The target is Phase kinase-associated protein 1 from Seminavis robusta.

Target sequence: MAESGVVNLESREGECFEVPVKVARLSQMIDEMFDEDEDMEDKKVPLPNVSADVLRKVIAFGKHYQEEQMTPIQTPLKSSNIDDLVQKWYAEFVDLPQKQLFELVAAANYLNIKPLLDLTVLAVSILIKGKSAGELREIFNVTSDAADGEGDAAAAGNADGDN

Starting antibody Fv, with each chain numbered sequentially: VH: QVQLVQSGAEVKKPGSSVKVSCKASGDTINNYVFSWVRQAPGQGLEWMGGINPIFDFINYAPKFQDTVTITADKSTNTVYMEMRSLRSEDTAVYYCASDKTLAPVPTAFGPWGQGTLVTVSS VL: QSALTQPASVSGSPGQSITISCTGTSSDIGFSDSVSWYQQHPGKAPKLMIFDVSKRPSGVSNRFSGSKSGNTASLTISGLQVEDEADYYCSSELEDEPAVVFGGGTKLTVL

Backbone model:
């Protein structure tokens, strides 16, 4: 069989990660690059909207997805317990501080990684279920530290603090 | 910057339903909260409700909660408003408007669609 | 659903300054740092003129300014021009609901 290649993903900070092509092509953004240019193998793909820390988590997700694909999340949701909706590894993967969770939503949306977007959106949906207007403002204010100069897409929520 | 184009004017009979579309271009609806705002002839603006498409989080003004359904279709980048059990006082121009935020509560409205006139008469 | 109170009409002459008020309660204008103002010419969609009480979107003339004191927000238009003749609406988020409310609107006439 043909050899499996690698692609180099470069974070916003300039850190490079060597990633198997199968893993990288979970991103529809990256997959389309391979459809247009057969020379993408061993090339550097800059990801200016993704921090190194977030990119590590994205890569970890993609590697595990190749070994055990996530059970499709069905709507309407039959439970508010994430352990009932996805396999244990995926439930644990999104057990994160709220800031990191919203950063993953933004990265999954930017990279167009559908199973990761579905998983992270599920986690946010459970987090905000039944919350009052005041609680929602607090959740979204804490997680919108995009004002820290990360230069990301608007998916990271809004900061609104009386600091 | 997102641009919003709404479906054309409609003439409806009392008791029927209408579904108005709001197609976005230039950016994904996943980055925005959308609202529906109506304006009866010679009257002011009235917020009906809104949707955050990425999280499918939907809010309605109490007046509209029983008769209005707001939805989004991410694959066509389009937001919809359906109003049921139409009455003559529902004759109005219906606007979609957007706010670039992931928060479920909008803070401002712009861009706006061009508006859709819905006329309800027997 | 409650509405914010605006004067029904305001008039001014070219070159003058005018102010449009928007009065609510502690649960909307008094609470909110997200008060917005919209300009609407006849037959047109509203246009955002001021957001977050006092900020102007790109492309909006610096003749438009916004402020808030207590439960009243204000839109000030300086150097009044004929094209400023329009309807003006304020809006605010509500403290206890994930919802927004508009004022009743003000017709500005330029004489």
């Amino acid at each position: 069989m043909a050899e499996s290649g690698v692609v180099n993903l470069e974070s916003r900070e300039g850190e490079c990660f060597e990633v198997p092509v199968k893993v990288a092509r979970l991103s529809q953004m990256i997959d389309e690059m391979f459809d247009e240019d057969e020379d993408m193998e061993d090339k550097k793909v800059p990801l200016p909207n993704v921090s190194a820390d977030v990119l590590r988590k994205v890569i970890a997700f993609g590697k595990h997805y190749q070994e055990e694909q996530m059970t499709p999340i069905q709507t309407p949701l039959k439970s508010s317990n994430i352990d009932d909706l996805v396999q244990k590894w995926y439930a644990e993967f999104v057990d994160l501080p709220q800031k990191q969770l919203f950063e993953l939503v933004a990265a999954a949306n930017y990279l167009n990684i559908k199973p990761l977007l579905d998983l992270t959106v599920l986690a946010v949906s459970i987090l905000i279920k039944g919350k009052s207007a005041g609680e929602l403002r607090e959740i979204f204010n804490v997680t919108s530290d995009a004002a820290d100069g990360e230069g990301d897409a608007a998916a990271a929520g809004n900061a609104d603090g009386d600091n | 910057q997102v641009q919003l184009v709404q479906s054309g004017a409609e003439v409806k009979k009392p008791g029927s339903s209408v579904k108005v579309s709001c197609k976005a271009s230039g950016d994904t609806i996943n980055n925005y909260v959308f609202s529906w705002v109506r304006q009866a002839p010679g009257q002011g603006l009235e917020w009906m409700g809104g949707i955050n498409p990425i999280f499918d989080f939907i809010n309605y003004a109490p007046k509209f909660q029983d008769t209005v359904t707001i939805t989004a279709d991410k694959s066509t980048n389009t937001v919809y408003m359906e109003m049921r059990s139409l009455r003559s006082e529902d004759t109005a121009v219906y606007y979609c408007a957007s706010d670039k935020t992931l928060a479920p509560v909008p803070t401002a409205f712009g861009p706006w669609g061009q508006g859709t006139l819905v006329t309800v008469s027997s | 659903q409650s509405a914010l109170t605006q004067p029904a009409s305001v008039s001014g002459s070219p070159g003058q300054s005018i102010t449009i008020s928007c009065t609510g309660t502690s649960s909307d204008i008094g609470f909110s740092d997200s008060v917005s103002w919209y300009q609407q010419h006849p037959g047109k969609a509203p246009k955002l003129m001021i957001f977050d009480v006092s900020k102007r979107p790109s492309g909006v003339s610096n003749r438009f300014s916004g402020s808030k004191s207590g439960n009243t927000a204000s839109l000030t238009i300086s150097g009044l021009q004929v094209e400023d003749e329009a309807d003006y609406y304020c809006s605010s988020e509500l403290e206890d609901e994930p919802a927004v409310v508009f004022g009743g609107g003000t017709k500005l006439t330029v004489l």

All structures and binding outcomes here are computed predictions, not measurements.

## Design 1

With heavy Ala103Ser and light Pro98Leu, predicted affinity for the target increases. In light CDR3, Pro98 only grazes the target's Ala133, whereas the longer leucine packs against Ala133 and Leu136. In heavy CDR3, Ser103 rests on the target's Phe140 as alanine did. The pose shifts, bringing heavy Val105 onto target Leu136 and Arg137 and taking heavy Phe55 off target Phe102. The leucine's extra hydrophobic contact is the likelier explanation, though neither change is tested alone. This design becomes the parent.

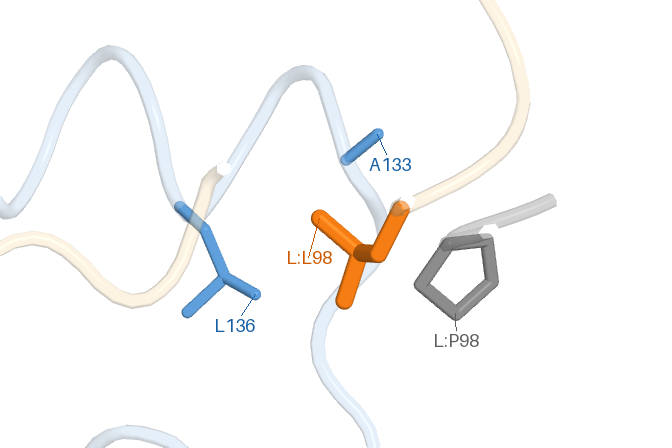
Light Pro98Leu beside target Ala133 and Leu136, with the old side chain gray, the new one orange and target residues blue. Here and below, any dashes link polar atoms that lie close in one sampled model; the text counts only contacts that most of the models share.

## Design 2

The heavy Asn30Arg/Asp99Trp variant's predicted affinity is about the same as the parent's. In CDR1, Asn30 hardly reaches the target's Asn109, while arginine hydrogen-bonds to both its side chain and backbone. Trp99 in CDR3 finds no stable partner. Other contacts form, but heavy Pro104 and Val105 both leave target Leu136, so lost packing may offset the new bonds. The parent stays.

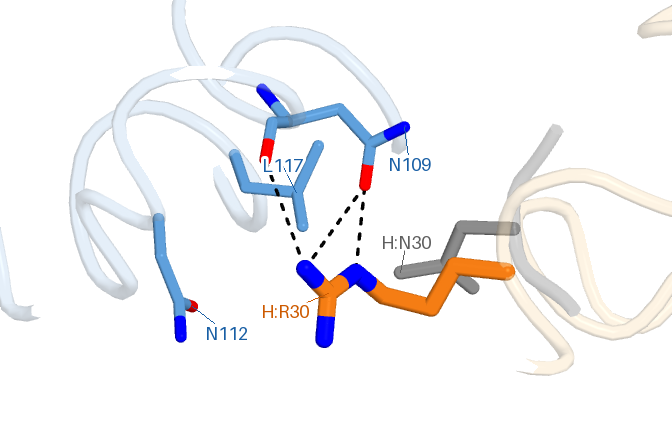
Heavy Asn30Arg with target Asn109, Asn112 and Leu117.

## Design 3

My expectation is that heavy Ile54Lys/Val105Ile/Gly110Ser with light Leu94Arg weakens binding greatly. No reliable pose emerges, so only the parent's contacts can guide us. Heavy Ile54 in CDR2 packs on the target's Val121, an awkward place for a charged lysine. Light Leu94 makes a backbone hydrogen bond to target Arg137, where a second arginine could be repelled. Heavy Val105 also packs at the interface, while Gly110 is peripheral. No single culprit can be identified, and none of the changes is kept.

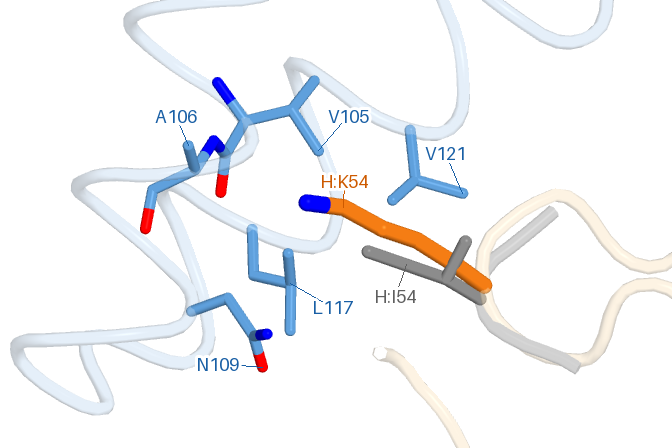
Heavy Ile54Lys laid onto the parent's pose, near target Val105, Leu117 and Val121.

## Design 4

For the heavy Pro104Ile/Thr107Val mutant, predicted binding is essentially preserved. Pro104 in CDR3 touches the target's Leu136 and Phe140, but isoleucine here keeps only Phe140. Position 107 has no lasting contact either way. Heavy Ser103 and Val105 lose their packing, while heavy Ile54, heavy Phe55 and light Glu97 gain partners. This looks like an even trade, and the parent stays.

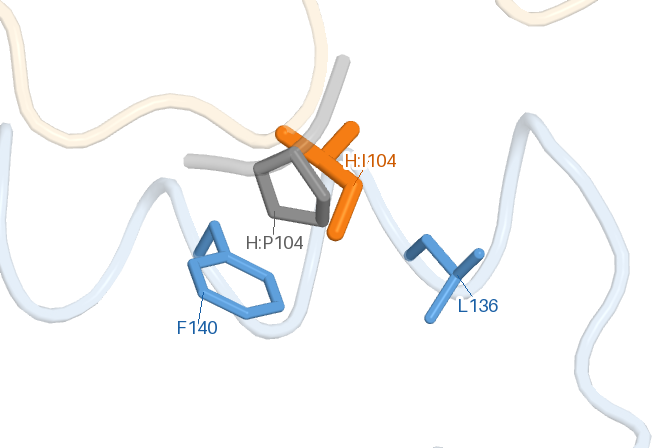
Heavy Pro104Ile beside target Leu136 and Phe140.

## Design 5

If heavy Phe55His/Pro111Val and light Ser58Asp/Glu97Asp are applied, predicted binding falls sharply, and the complex cannot be placed with confidence. In the parent, heavy Phe55 in CDR2 sits among the target's Val121, Val124, Ile128 and Phe140. A smaller, more polar histidine should suit that hydrophobic pocket poorly, making it my main suspect. Heavy Pro111 also packs on target Ala159, however, while light Glu97 makes only glancing contact and light Ser58 nothing steady. The changes are dropped.

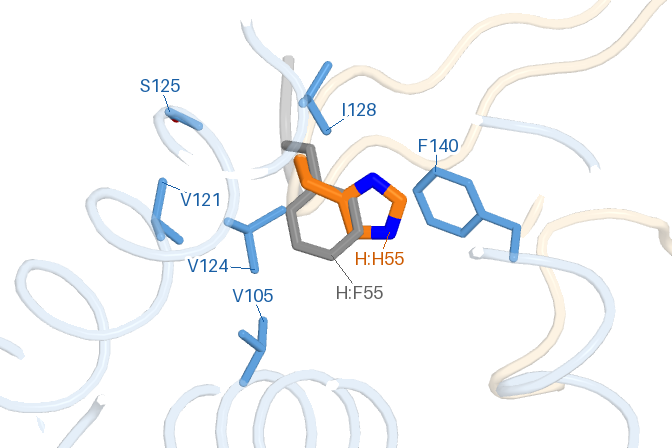
Heavy Phe55His among target Val121, Val124, Ile128 and Phe140.

## Design 6

With heavy Asn30Gly/Phe57Tyr and light Phe31Tyr/Phe51Leu, affinity will probably decrease. Locally, the tyrosines look useful: heavy Tyr57 adds the target's Leu136 to its Ile128 contact, and light Tyr31 adds a hydrogen bond to its packing on target Arg137. Heavy Gly30, like asparagine, only brushes target Asn109. But light framework residue 51 loses target Ala153, and heavy Pro104 and Val105 slip off Leu136. Those losses may outweigh the gains, and the parent stays.

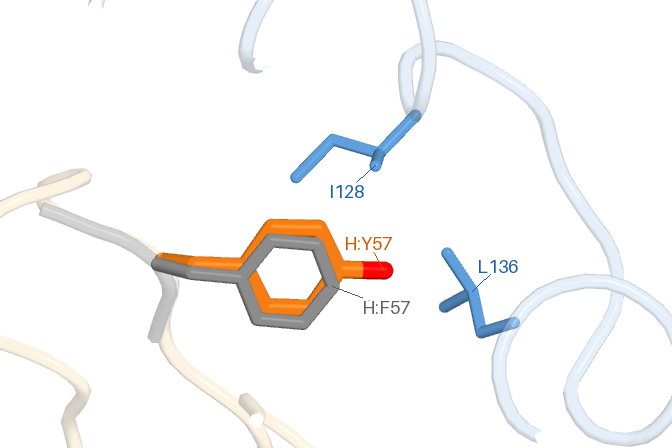
Heavy Phe57Tyr beside target Ile128 and Leu136.

## Design 7

The variant combining heavy Phe55Trp/Lys100Ala/Ser103Arg with light Ser58Leu has far lower predicted affinity and no dependable pose. Tryptophan may be too large for the Phe55 pocket, and arginine puts bulk and charge where Ser103 meets the target's Phe140. Heavy Lys100 and light Ser58 contribute little contact in the parent. Both replacements of Phe55 have now accompanied large predicted losses, though always alongside other changes. Nothing is carried forward.

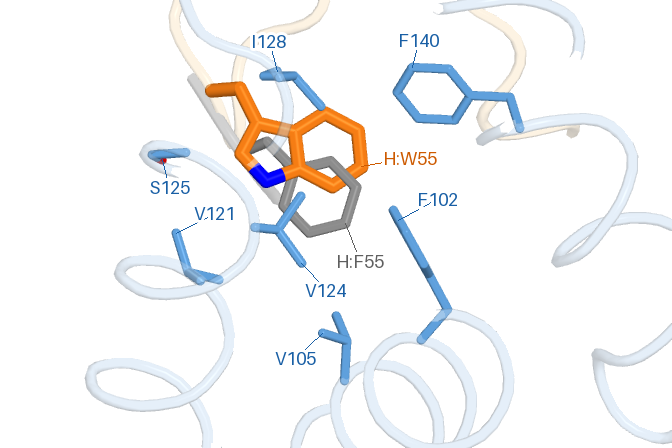
Heavy Phe55Trp among target Phe102, Val105, Val121, Val124, Ile128 and Phe140.

## Design 8

My prediction is that heavy Asp99Trp/Pro104Ile strengthens binding. Asp99 only skims the target's Ala156, whereas tryptophan packs on Ala153, and Ile104 this time holds both Leu136 and Phe140. In the shifted pose, heavy Ile54, Phe55 and Leu102 gain target Asn109, Phe102 and Ala106 respectively, while heavy Ser103 and Val105 lose their packing. Each change appeared earlier in a neutral pair, so the benefit seems to depend on the combination and how it seats the loops. This design becomes the parent.

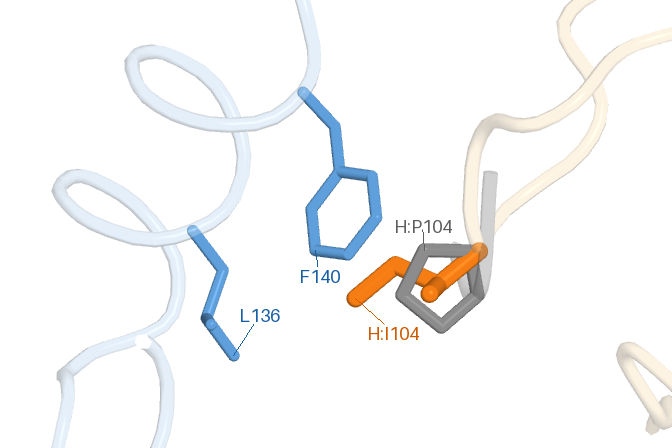
Heavy Pro104Ile with target Leu136 and Phe140.

## Design 9

In the heavy Thr101Arg/Leu102Phe/Ser103Asn/Pro111Ala mutant, predicted binding is diminished. Leu102 packs on the target's Ala106 and Thr143, but the bulkier phenylalanine only grazes them. Arg101 and Asn103 exchange faint contacts for other faint ones, Ala111 gives up proline's packing on target Ala156, and heavy Ile104 loses target Leu136. CDR3 apparently fits less snugly, and the parent stays.

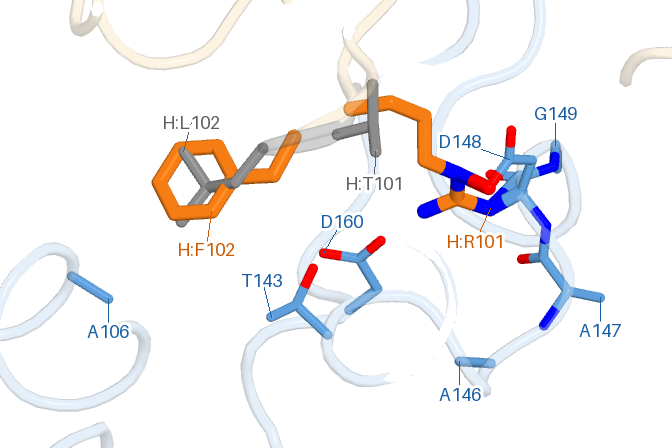
Heavy Leu102Phe and Thr101Arg near target Ala106, Thr143, Ala146 and Ala147.

## Design 10

If heavy Ile54Leu/Phe57Tyr is applied, binding is expected to stay about flat. Leu54 keeps the target's Leu117 and swaps Asn109 for Val121, while Tyr57 covers Ile128 and Leu136 as phenylalanine does. Light Leu98 gains target Leu136, and heavy Phe55 loses target Phe102. These conservative CDR2 changes seem to preserve the hydrophobic fit, but they do not displace the parent.

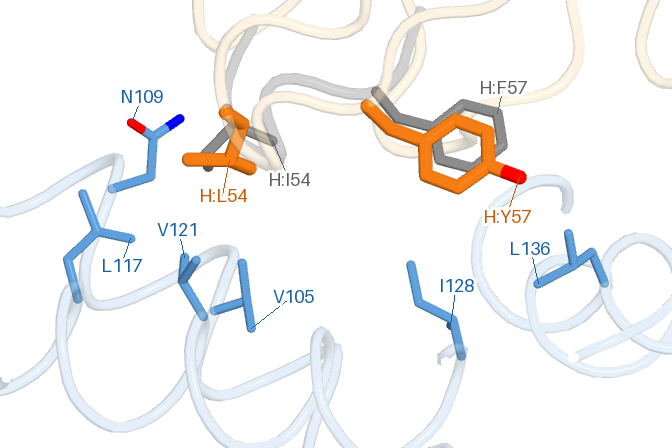
Heavy Ile54Leu and Phe57Tyr with target Leu117, Val121, Ile128 and Leu136.

## Design 11

With heavy Asn30Ile and light Phe31Tyr, affinity will probably decrease. In the current parent, heavy Asn30 hydrogen-bonds to the target's Asn109, and isoleucine can only lean against that amide. Light Tyr31 in CDR1 largely loses phenylalanine's packing on target Arg137, and heavy Ile54 moves from Asn109 to Val121. Either change could be responsible, and both were also positions altered in Design 6. The parent stays.

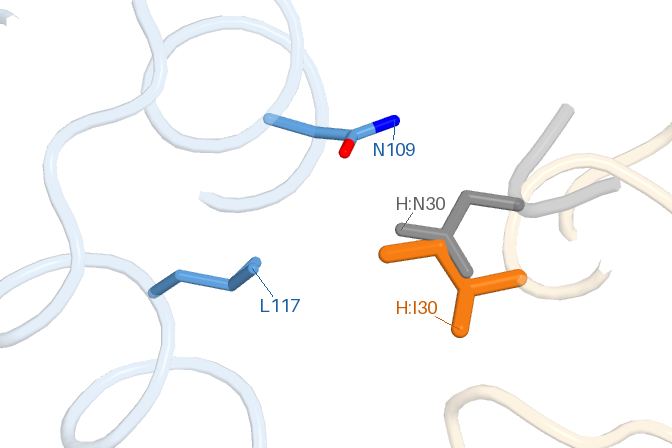
Heavy Asn30Ile beside target Asn109 and Leu117.

## Design 12

The variant with heavy Ile54Asn/Lys100Tyr and light Glu95Gln/Leu98Gln shows a large drop in predicted affinity and yields no trustworthy pose. Polar amides replace two hydrophobic contacts: heavy Ile54 on the target's Leu117 and light Leu98 on its Ala133. Light Glu95 binds target Arg137 through a backbone hydrogen bond, which glutamine could keep, though a nearby negative charge is lost. Heavy Lys100 is marginal in the parent. I suspect the lost hydrophobic packing, and the changes are dropped.

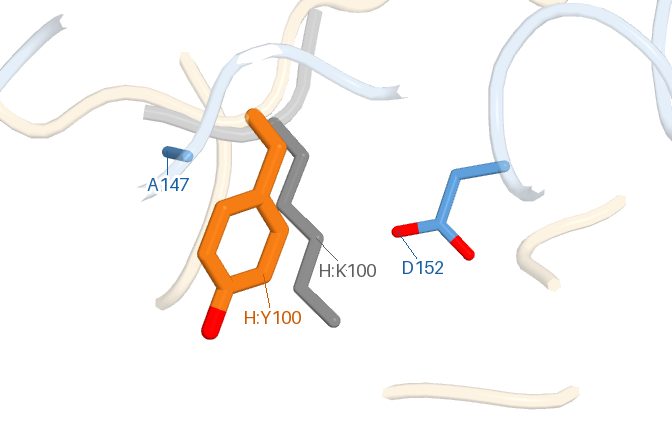
Heavy Lys100Tyr laid onto the parent's pose, near target Ala147 and Asp152.

## Design 13

I expect heavy Asn31Arg/Pro53Arg/Trp99Asp/Lys100Ala to weaken binding severely. Residue 31 abandons its hydrogen bond to the target's Asn109 and packs on Ala155 instead. Reverting Trp99 loses target Ala153, and Arg53 and Ala100 find no steady partners. Heavy Asn30 also loses its Asn109 bond, and heavy Ile54 leaves Asn109 and target Leu117. Heavy Ile29 picks up target Asn109 and Tyr110, apparently too little to compensate. The parent stays.

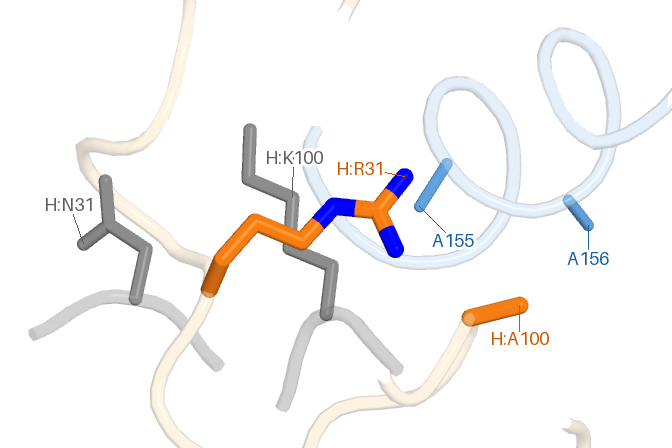
Heavy Lys100Ala and Asn31Arg near target Ala155 and Ala156, with the parent laid onto the new pose.

## Design 14

In the mutant carrying heavy Asn30Arg/Ile54Leu/Phe57Tyr and light Asp96Asn, predicted binding is enhanced. Arg30 keeps the hydrogen bond to the target's Asn109 and adds one to its backbone. Leu54 packs on target Leu117 and Val121, while Tyr57 keeps Ile128 but loses Leu136. Light residue 96 only brushes target Ala133, before and after. Heavy Ser103 regains target Phe140, light Leu98 gains Leu136, and heavy Phe55 leaves target Phe102.

Since the CDR2 pair was neutral in Design 10, the gain points to adding Arg30, Asn96 or both. The contacts favor Arg30, although it gave no net gain in Design 2. All four changes are kept.

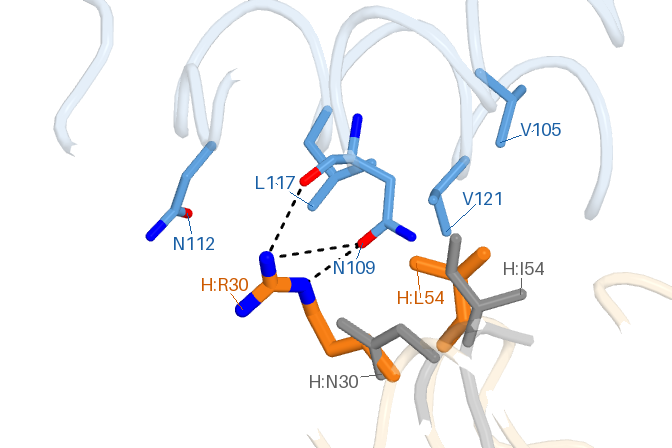
Heavy Ile54Leu and Asn30Arg with target Asn109, Leu117 and Val121.

## The resulting antibody

Design 14 is the best overall, with a confidently modelled interface and far stronger predicted binding than the start. It carries heavy Asn30Arg/Ile54Leu/Phe57Tyr/Asp99Trp/Ala103Ser/Pro104Ile and light Asp96Asn/Pro98Leu.

Final sequence: VH: QVQLVQSGAEVKKPGSSVKVSCKASGDTIRNYVFSWVRQAPGQGLEWMGGINPLFDYINYAPKFQDTVTITADKSTNTVYMEMRSLRSEDTAVYYCASWKTLSIVPTAFGPWGQGTLVTVSS VL: QSALTQPASVSGSPGQSITISCTGTSSDIGFSDSVSWYQQHPGKAPKLMIFDVSKRPSGVSNRFSGSKSGNTASLTISGLQVEDEADYYCSSELENELAVVFGGGTKLTVL

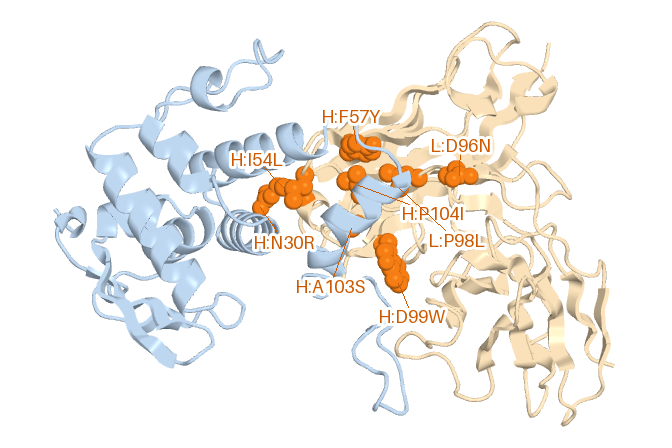
The whole final complex, with the target pale blue, the binder pale orange and side chains that differ from the start as orange spheres.

## What the target wants

The predictions favor hydrophobic packing on the target's helices, with polar anchors on either side. Heavy Phe55 is central, contacting target Val105, Val121, Val124 and Phe140. Around it, they favor leucine or isoleucine at heavy 54, phenylalanine or tyrosine at heavy 57, and aliphatic side chains at heavy 102, heavy 104 and light 98, covering target Ala106, Ala133, Leu136 and Phe140. A small residue suits heavy 103.

Target Asn109 is best served by hydrogen-bonding partners, here heavy Arg30 and Asn31. Target Arg137 takes a salt bridge from light Glu93, packing from light Phe31 and Leu98, and backbone hydrogen bonds from light 94, 95 and 97.

The predictions argue against polar or charged residues at heavy 54 and light 98, replacing heavy Phe55, enlarging heavy 102 or 103, and giving up the bonds to Asn109. Each warning comes from changes made in combination, so it is an inference about that position, best checked by changing it alone.